# Fitting a minibinder to a helical patch on a PCI domain

How does a small protein hold a surface that is partly oily and partly charged? The target is the PCI domain of COP9/Signalosome and eIF3 complex-shared subunit 1 from Caenorhabditis elegans. Its mostly helical site sets leucine, valine and methionine beside acidic side chains, so a binder must cover hydrocarbon without stranding charges away from water.

Target sequence: QAAKVMTALLGTYTEKDAAAARDDAMECVRTAVVDPKSFSFDHLERLSAVKALKTSDPLMFTALELFISGTLKDYKEFVAKNPKFVTEHLKVDETILLKKIRLLTLMSLAEEKNEISLDELAKQLDILADETLEEFVIDAIQVNAISGKINEMARTLIVSSYQH

Starting binder, 72 residues: NSFPNLSGFSPKFARVIRMYEHLESKAKEKGISVLEYLKRIMSGKEKDPDSDKEVLKKFPNLEKVVKSIGSQ

Structure prediction before any mutation:
């Protein structure tokens, strides 16, 4: 739908005319980053119009890279250095992005391990190791960010695959 | 959830996105691909009075965009 069309349309720009697409490239990146249901947009950084943002709009490009391959720690450092960026330039409630980067961090951990202790998850996600964490993990399974189940006796997450 | 808010995009991008959605709807009605439907309109084999003629005329990469989406 719209996201695929926007990406394909940006893909028609080359290095020579990338600057003409700056505003639309910025909006495409912003919408990908803030969409709570979008987890796979690494293809955007390969587009000429988006690559040009690295020079013209480095904070927006950094935000894109952060949500492609960053972690919760990276996010917290970014926001600490740029406290108004999320509200003024991404135009989104920080709680939405915090949940998204926590999901992306979980997906990265699930890619590394088939079984992860809930205590390790709590540390990495900065969520209390109680029912709050379990609810977060269950939500992540329900939205297909990861595939797996909680082993209550072992207090571990058993991963069957990571986000498709 | 609903599609992204198009008000943040340039008029050109917004028109192309809306045109694609129109083509997708029509192609679905006819049980054919978006690319096939677009080719029928461009060749004159199909009449579509509701299509955005400015996008067809002024955006020469529309077929390329449609091909890119359909190859996935």
């Amino acid at each position: 739908q719209a996201a695929k069309v926007m990406t394909a349309l940006l893909g028609t720009y080359t290095e020579k005319d990338a600057a003409a697409a700056r505003d639309d490239a910025m909006e495409c990146v912003r919408t990908a980053v803030v969409d709570p249901k979008s987890f796979s947009f690494d293809h955007l950084e390969r587009l000429s119009a988006v690559k040009a943002l690295k020079t013209s709009d480095p904070l927006m490009f950094t935000a894109l890279e952060l949500f492609i391959s960053g972690t919760l720690k990276d996010y917290k450092e970014f926001v600490a250095k740029n406290p108004k960026f999320v509200t003024e330039h991404l135009k989104v409630d920080e709680t939405i992005l915090l949940k998204k980067i926590r999901l992306l961090t979980l997906m990265s951990l699930a890619e590394e391990k088939n079984e992860i202790s809930l205590d390790e998850l709590a540390k990495q996600l900065d969520i209390l190791a109680d029912e709050t964490l379990e609810e977060f993990v269950i939500d992540a399974i329900q939205v297909n960010a990861i595939s797996g189940k909680i082993n209550e006796m072992a207090r571990t997450l058993i991963v069957s695959s990571y986000q498709h | 959830n609903s599609f992204p808010n198009l008000s943040g995009f340039s008029p050109k991008f917004a028109r192309v996105i809306r045109m694609y959605e129109h083509l997708e709807s029509k192609a679905k009605e006819k049980g054919i691909s978006v690319l096939e439907y677009l080719k029928r309109i461009m060749s004159g084999k199909e009449k579509d009075p509701d299509s955005d003629k400015e996008v067809l005329k002024k955006f020469p990469n529309l077929e390329k965009v449609v091909k890119s989406i359909g190859s996935q």

Every structure and binding outcome here is computed, not measured. Each trial mutates the baseline, the best binder so far, and is compared with it.

## F to Y at position 9, F to L at 13, E to Y at 21

Binder F9, in a loop, rests on target M6, D24, E27 and C28. In the binder's first helix, F13 covers target L9, L10 and D24, and E21 grazes A2. Is binding predicted to improve with these mutations?

No, it is predicted to be far worse, and no reliable pose emerges. Altering both rings may spoil their fit, but the mutations cannot be judged separately.

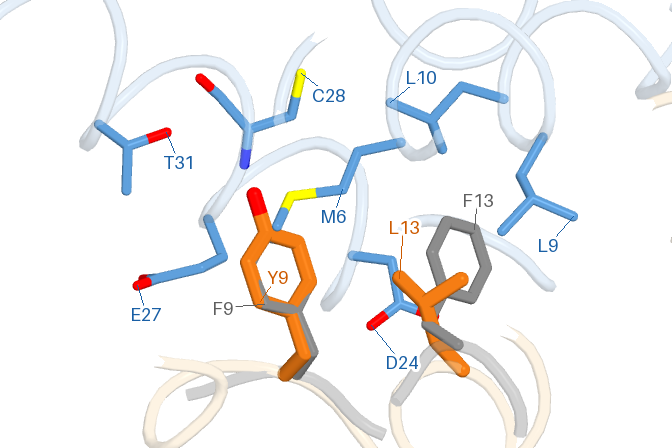
F to Y at position 9 and F to L at 13 near target M6, L9, D24 and C28, with old side chains gray, new ones orange and target residues blue. Each close-up shows one of several predicted models, with close polar atoms joined by dashes; some don't hold up in repeat predictions, and the text doesn't count them.

## F to L at position 9, I to M at 17, V to I at 65

Besides replacing the loop ring, this trial changes binder I17, against target M6, and V65, in the fourth helix against target A8 and L9. Does it improve modelled recognition?

No, modelled recognition worsens greatly, and the binder's placement becomes uncertain. All these side chains remain hydrophobic, which suggests that shape matters too.

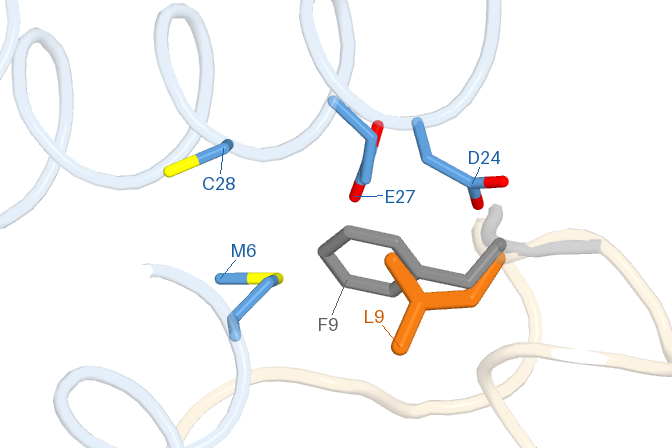
F to L at position 9 beside target M6, D24, E27 and C28.

## P to Y at position 4, F to R at 13, E to L at 21

Binder P4 lies in a loop against target A2 and M6; F13 covers target L9, L10 and D24, and E21 skims A2. Is there any predicted binding penalty?

Yes, a large one, with no dependable pose. Arginine may put charge among the target's leucines, though the other mutations could contribute.

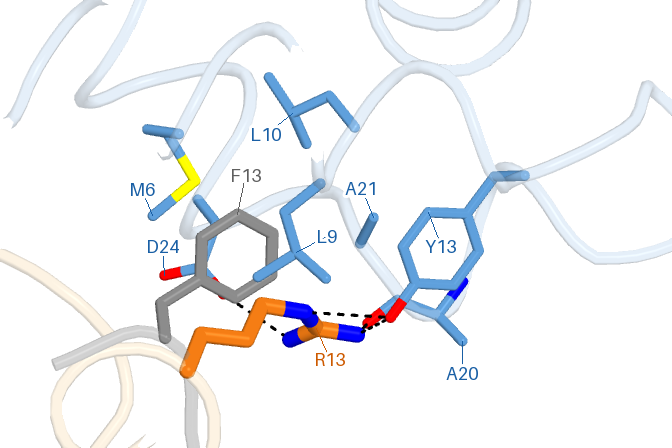
F to R at position 13 near target L9, L10 and D24.

## E to L at position 21

Binder E21, at the fringe near target A2, now changes alone. Would this variant bind better or worse than the baseline?

Better, by prediction, so L21 is carried forward. It has no lasting target contact. Binder F13 gains target C28, while N61 loses T12 and I69 loses K4. Leucine favors helices and may steady this one, but the contacts give no clear explanation. The previous loss probably involved position 4 or 13.

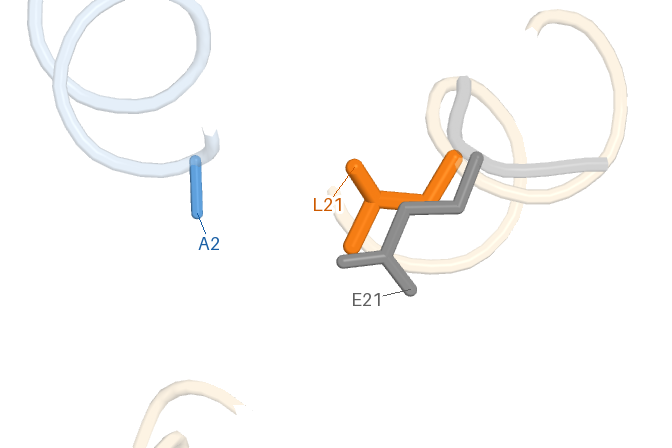
E to L at position 21 near target A2.

## F to I at position 13

Binder F13 now spans target M6, L9, L10, D24 and C28. Does predicted binding fall with isoleucine?

Yes, steeply. I13 keeps target M6, L9 and D24 but misses L10 and C28, and binder F9 loses D24. Small gains elsewhere do not compensate. The ring's reach seems important, consistent with the poor variants carrying leucine or arginine here.

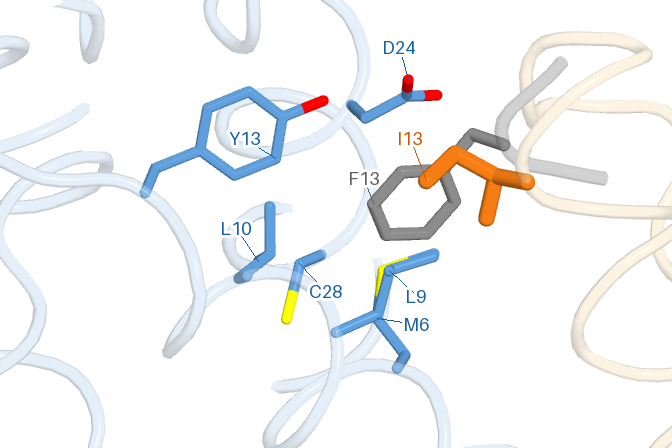
F to I at position 13 among target M6, L9, L10, D24 and C28.

## F to I at position 9

Binder F9 bridges target M6, D24, E27 and C28. Would you expect isoleucine to destabilise the complex?

Yes, the model plainly suggests so. I9 retains only target M6 and E27, and binder F13 loses M6 and C28. The rings probably position each other. Leucine and tyrosine here also appeared in poorer variants, although never alone.

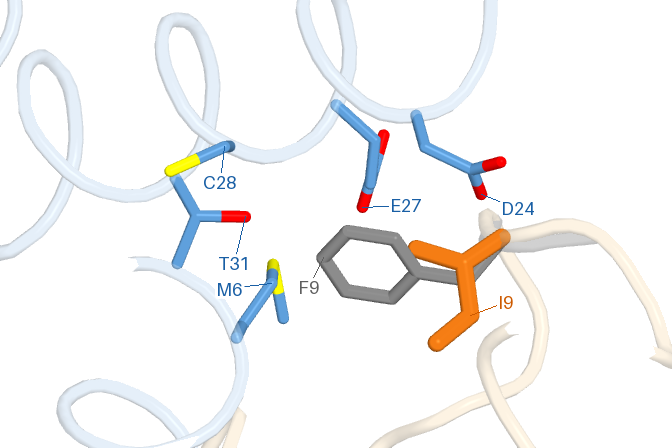
F to I at position 9 beside target M6, D24, E27 and C28.

## V to W at position 65

Binder V65 sits against target A8 and L9. Is the binder predicted to bind better with tryptophan?

No, far worse. W65 adds packing on target V5 and T12 and a hydrogen bond to the V5 backbone, while binder F13 loses C28. The bulky ring may wedge the helices out of their best fit, despite touching more.

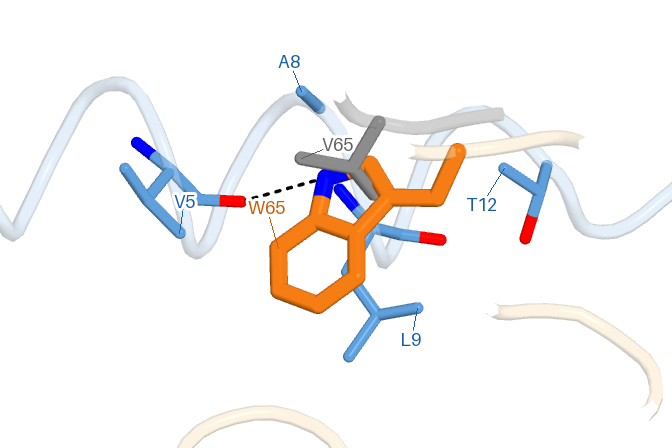
V to W at position 65 against target V5, A8, L9 and T12.

## S to F at position 10

Binder S10, in the loop, hydrogen-bonds to target D24 through both backbone and side chain. Does phenylalanine improve computed recognition?

No, computed recognition worsens sharply, and the pose is unresolved. Phenylalanine has no hydroxyl to offer the carboxylate and probably crowds it as well.

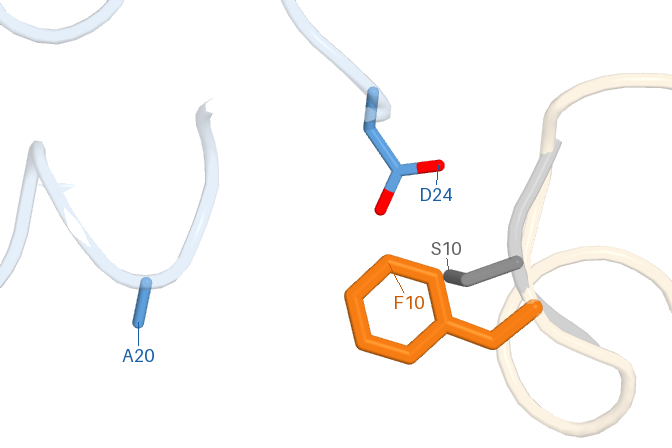
S to F at position 10 near target A20 and D24, with the variant laid onto the earlier pose.

## V to P at position 16, K to Y at 64, V to I at 65

Binder V16 touches target L9, K64 touches T12, and V65 touches A8 and L9. Do these mutations carry a predicted binding penalty?

Yes, a heavy one. Each new residue keeps those partners, though binder F13 loses target C28 and I69 trades A8 for K4. Proline, lacking a backbone NH, may distort the first helix. However, I65 also featured in an earlier poor variant, so the cause stays open.

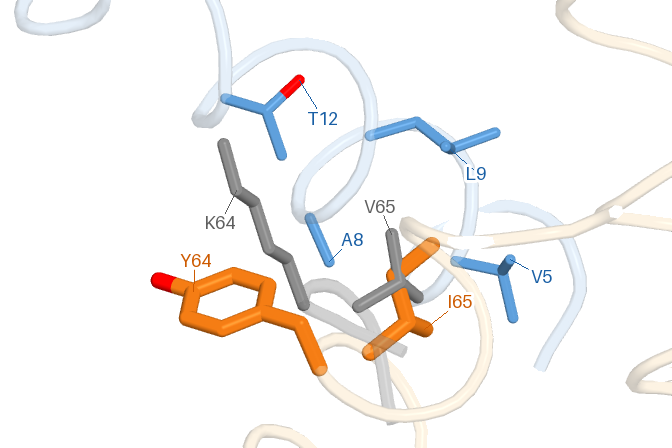
V to I at position 65 and K to Y at 64 beside target V5, A8, L9 and T12.

## G to S at position 8, I to T at 17, N to H at 61

Binder G8, in the loop, brushes target E27; I17 meets M6, and N61, in the fourth helix, meets L9. Would this variant bind better or worse?

Neither: predicted binding is about the same, and the baseline stands. S8 hydrogen-bonds to target E27, T17 adds A2 and V5, and H61 adds T12. Binder F13 loses target M6 and C28, perhaps cancelling those gains.

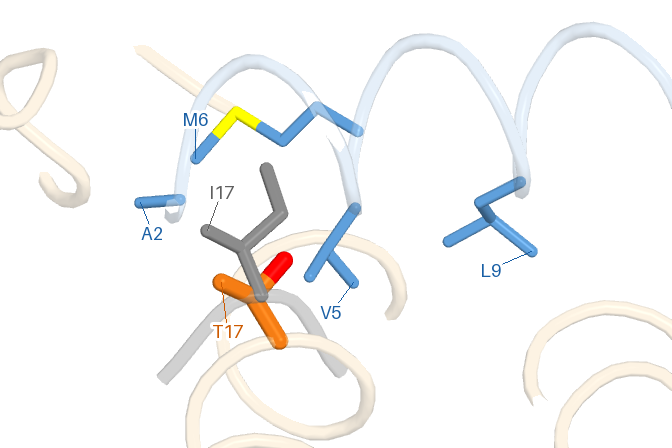
I to T at position 17 near target A2, V5, M6 and L9.

## S to V at position 51

Binder S51 occupies a loop with no regular target contact. Does predicted binding go down with valine?

No, it goes up, and V51 joins the baseline. It also stays clear of the target, but binder N61 gains a hydrogen bond to target T12. Any benefit is presumably indirect, perhaps through the loop's shape.

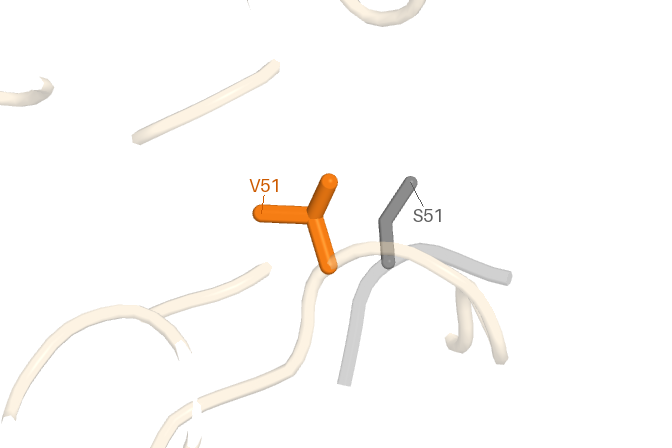
S to V at position 51, with the old binder laid onto the new pose and no target residue close enough to draw.

## I to V at position 17, F to Y at 59, N to Q at 61

Binder I17 now touches target V5 and M6, while loop residue F59 has no stable contact. N61 packs against target L9 and T12 and hydrogen-bonds to T12. Would you expect these mutations to destabilise the complex?

No, it is predicted to be stabilised, and all are kept. V17 retains only target V5, and Y59 stays off the interface. Q61 keeps L9 and the T12 bond and reaches target Y13. Binder F13 loses target C28, and Q72 its bond to K4. Glutamine's extra length may help, but no variant isolates it.

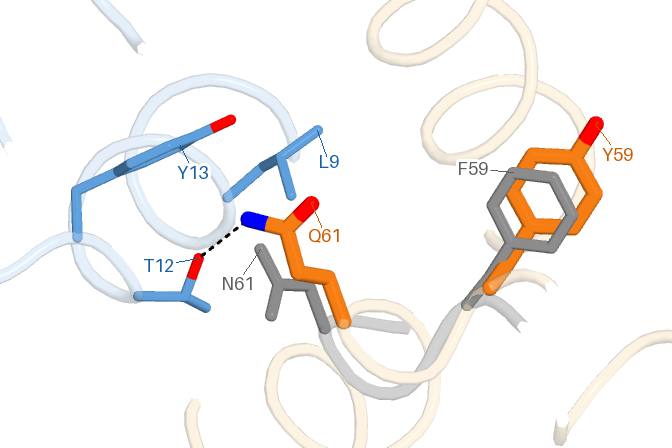
N to Q at position 61 and F to Y at 59 near target L9, T12 and Y13.

## M to E at position 42, S to A at 68, G to A at 70

Binder S68 just reaches target A8; M42, in the second helix, and G70, in the fourth, hold no target contact. Is binding predicted to improve?

No, it is about the same, so the baseline stays. None of the replacements engages the target steadily, which probably explains the indifference.

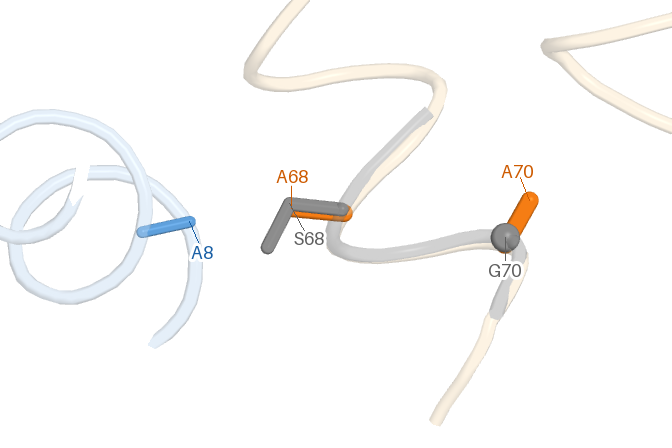
S to A at position 68 and G to A at 70 near target A8.

## V to I at position 16

Binder V16 leans on target L9. Does isoleucine improve modelled recognition?

No, modelled recognition is essentially unaffected, and valine stays. I16 touches the same leucine, so its extra carbon apparently fits without finding a new partner.

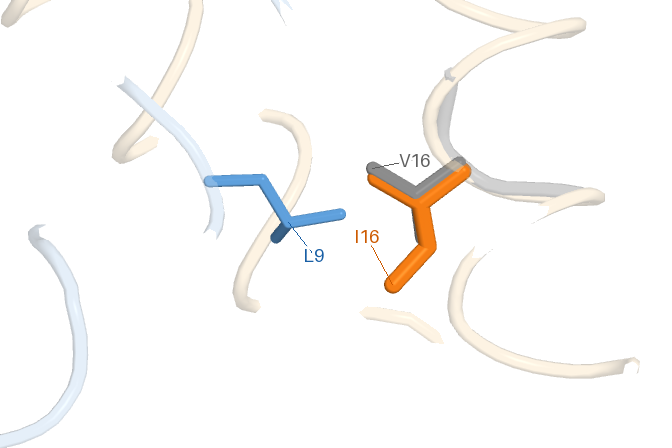
V to I at position 16 beside target L9.

## V to T at position 55

Binder V55, in the third helix, lies off the interface. Does threonine bring a predicted binding penalty?

None, and no bonus either, so it is not adopted. T55 is similarly shaped, and its hydroxyl finds no target partner.

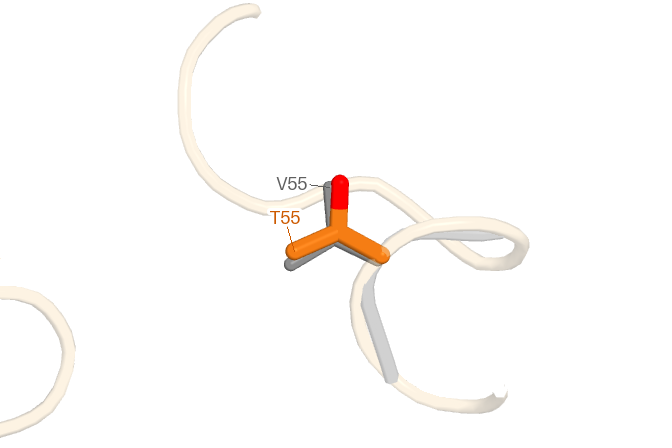
V to T at position 55, with no target residue close enough to draw.

## V to I at position 16, I to V at 41, M to E at 42

Binder V16 contacts target L9, while I41 and M42 sit off the interface in the second helix. Would this variant bind better or worse?

Neither, by prediction, and the baseline holds. I16 keeps target L9, V41 and E42 remain uninvolved, and binder I69 picks up target K4 to no evident benefit.

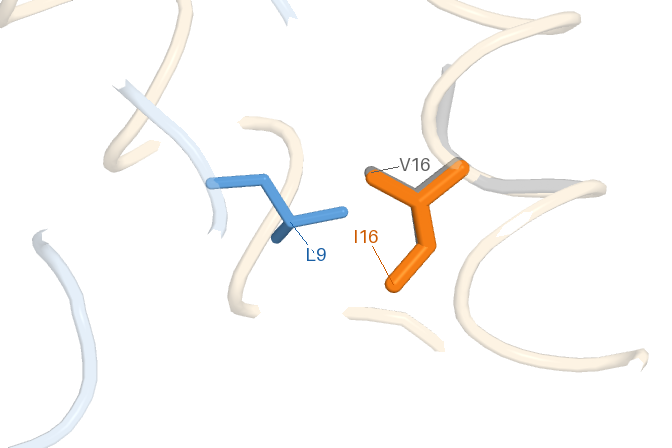
V to I at position 16 next to target L9.

## G to A at position 70

Binder G70, near the chain's end, has no persistent target partner. Does predicted binding drop with alanine alone?

No, it stays about level, and glycine remains. Alanine generally suits helices better, but A70 adds no target contact.

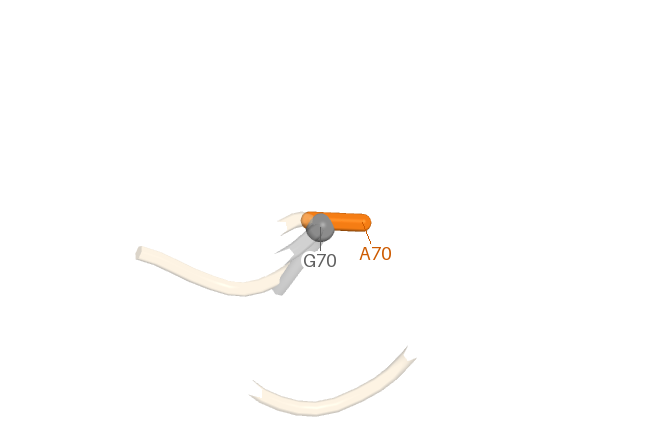
G to A at position 70, with no target residue near enough to show.

## I to V at position 41

Binder I41 makes no sustained contact with the target. Would you expect valine to destabilise the complex?

No, computed stability is about the same, and the baseline is retained. V41 likewise stays off the interface, so the missing carbon seems unimportant.

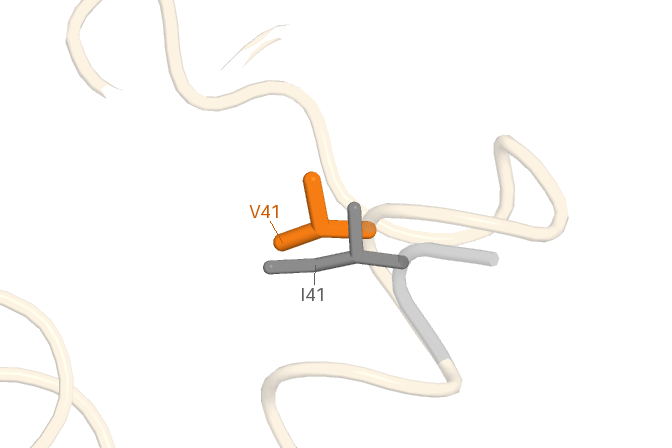
I to V at position 41, with no target residue drawn.

## What this target wants from a binder

The best design carries I to V at position 17, E to L at 21, S to V at 51, F to Y at 59 and N to Q at 61. It is predicted to bind far better than the start, with a confidently modelled interface.

Final binder: NSFPNLSGFSPKFARVVRMYLHLESKAKEKGISVLEYLKRIMSGKEKDPDVDKEVLKKYPQLEKVVKSIGSQ

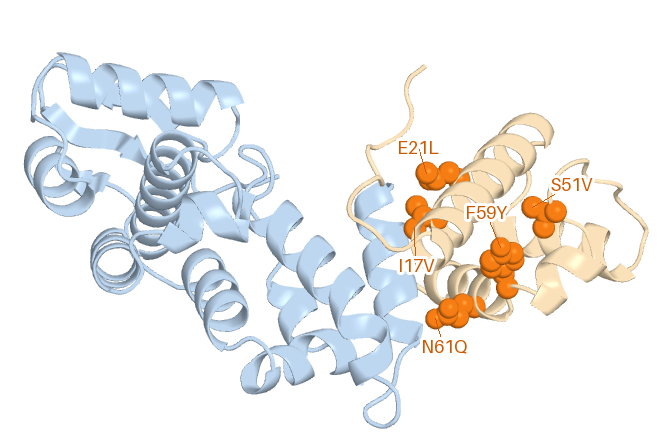
The final complex, with the target pale blue, the binder pale orange and side chains differing from the start as orange spheres.

The predictions favor phenylalanine at binder positions 9 and 13, covering target M6, L9, L10, D24, E27 and C28 between them, and serine at 10 to hydrogen-bond with target D24. They favor compact hydrophobic residues around the target's first helix: valine or isoleucine at binder position 16, and valine at 65. Binder P4, V17, Y20, K64 and I69 complete the packing, and Q61 offers a polar partner to target T12, though none was tested alone. Binder L21 and V51 are favored despite making no steady contact.

The predictions argue against smaller side chains in place of either ring, bulk at binder positions 10 and 65, and, less certainly, proline at 16. Extra contacts alone do not reliably improve predicted binding.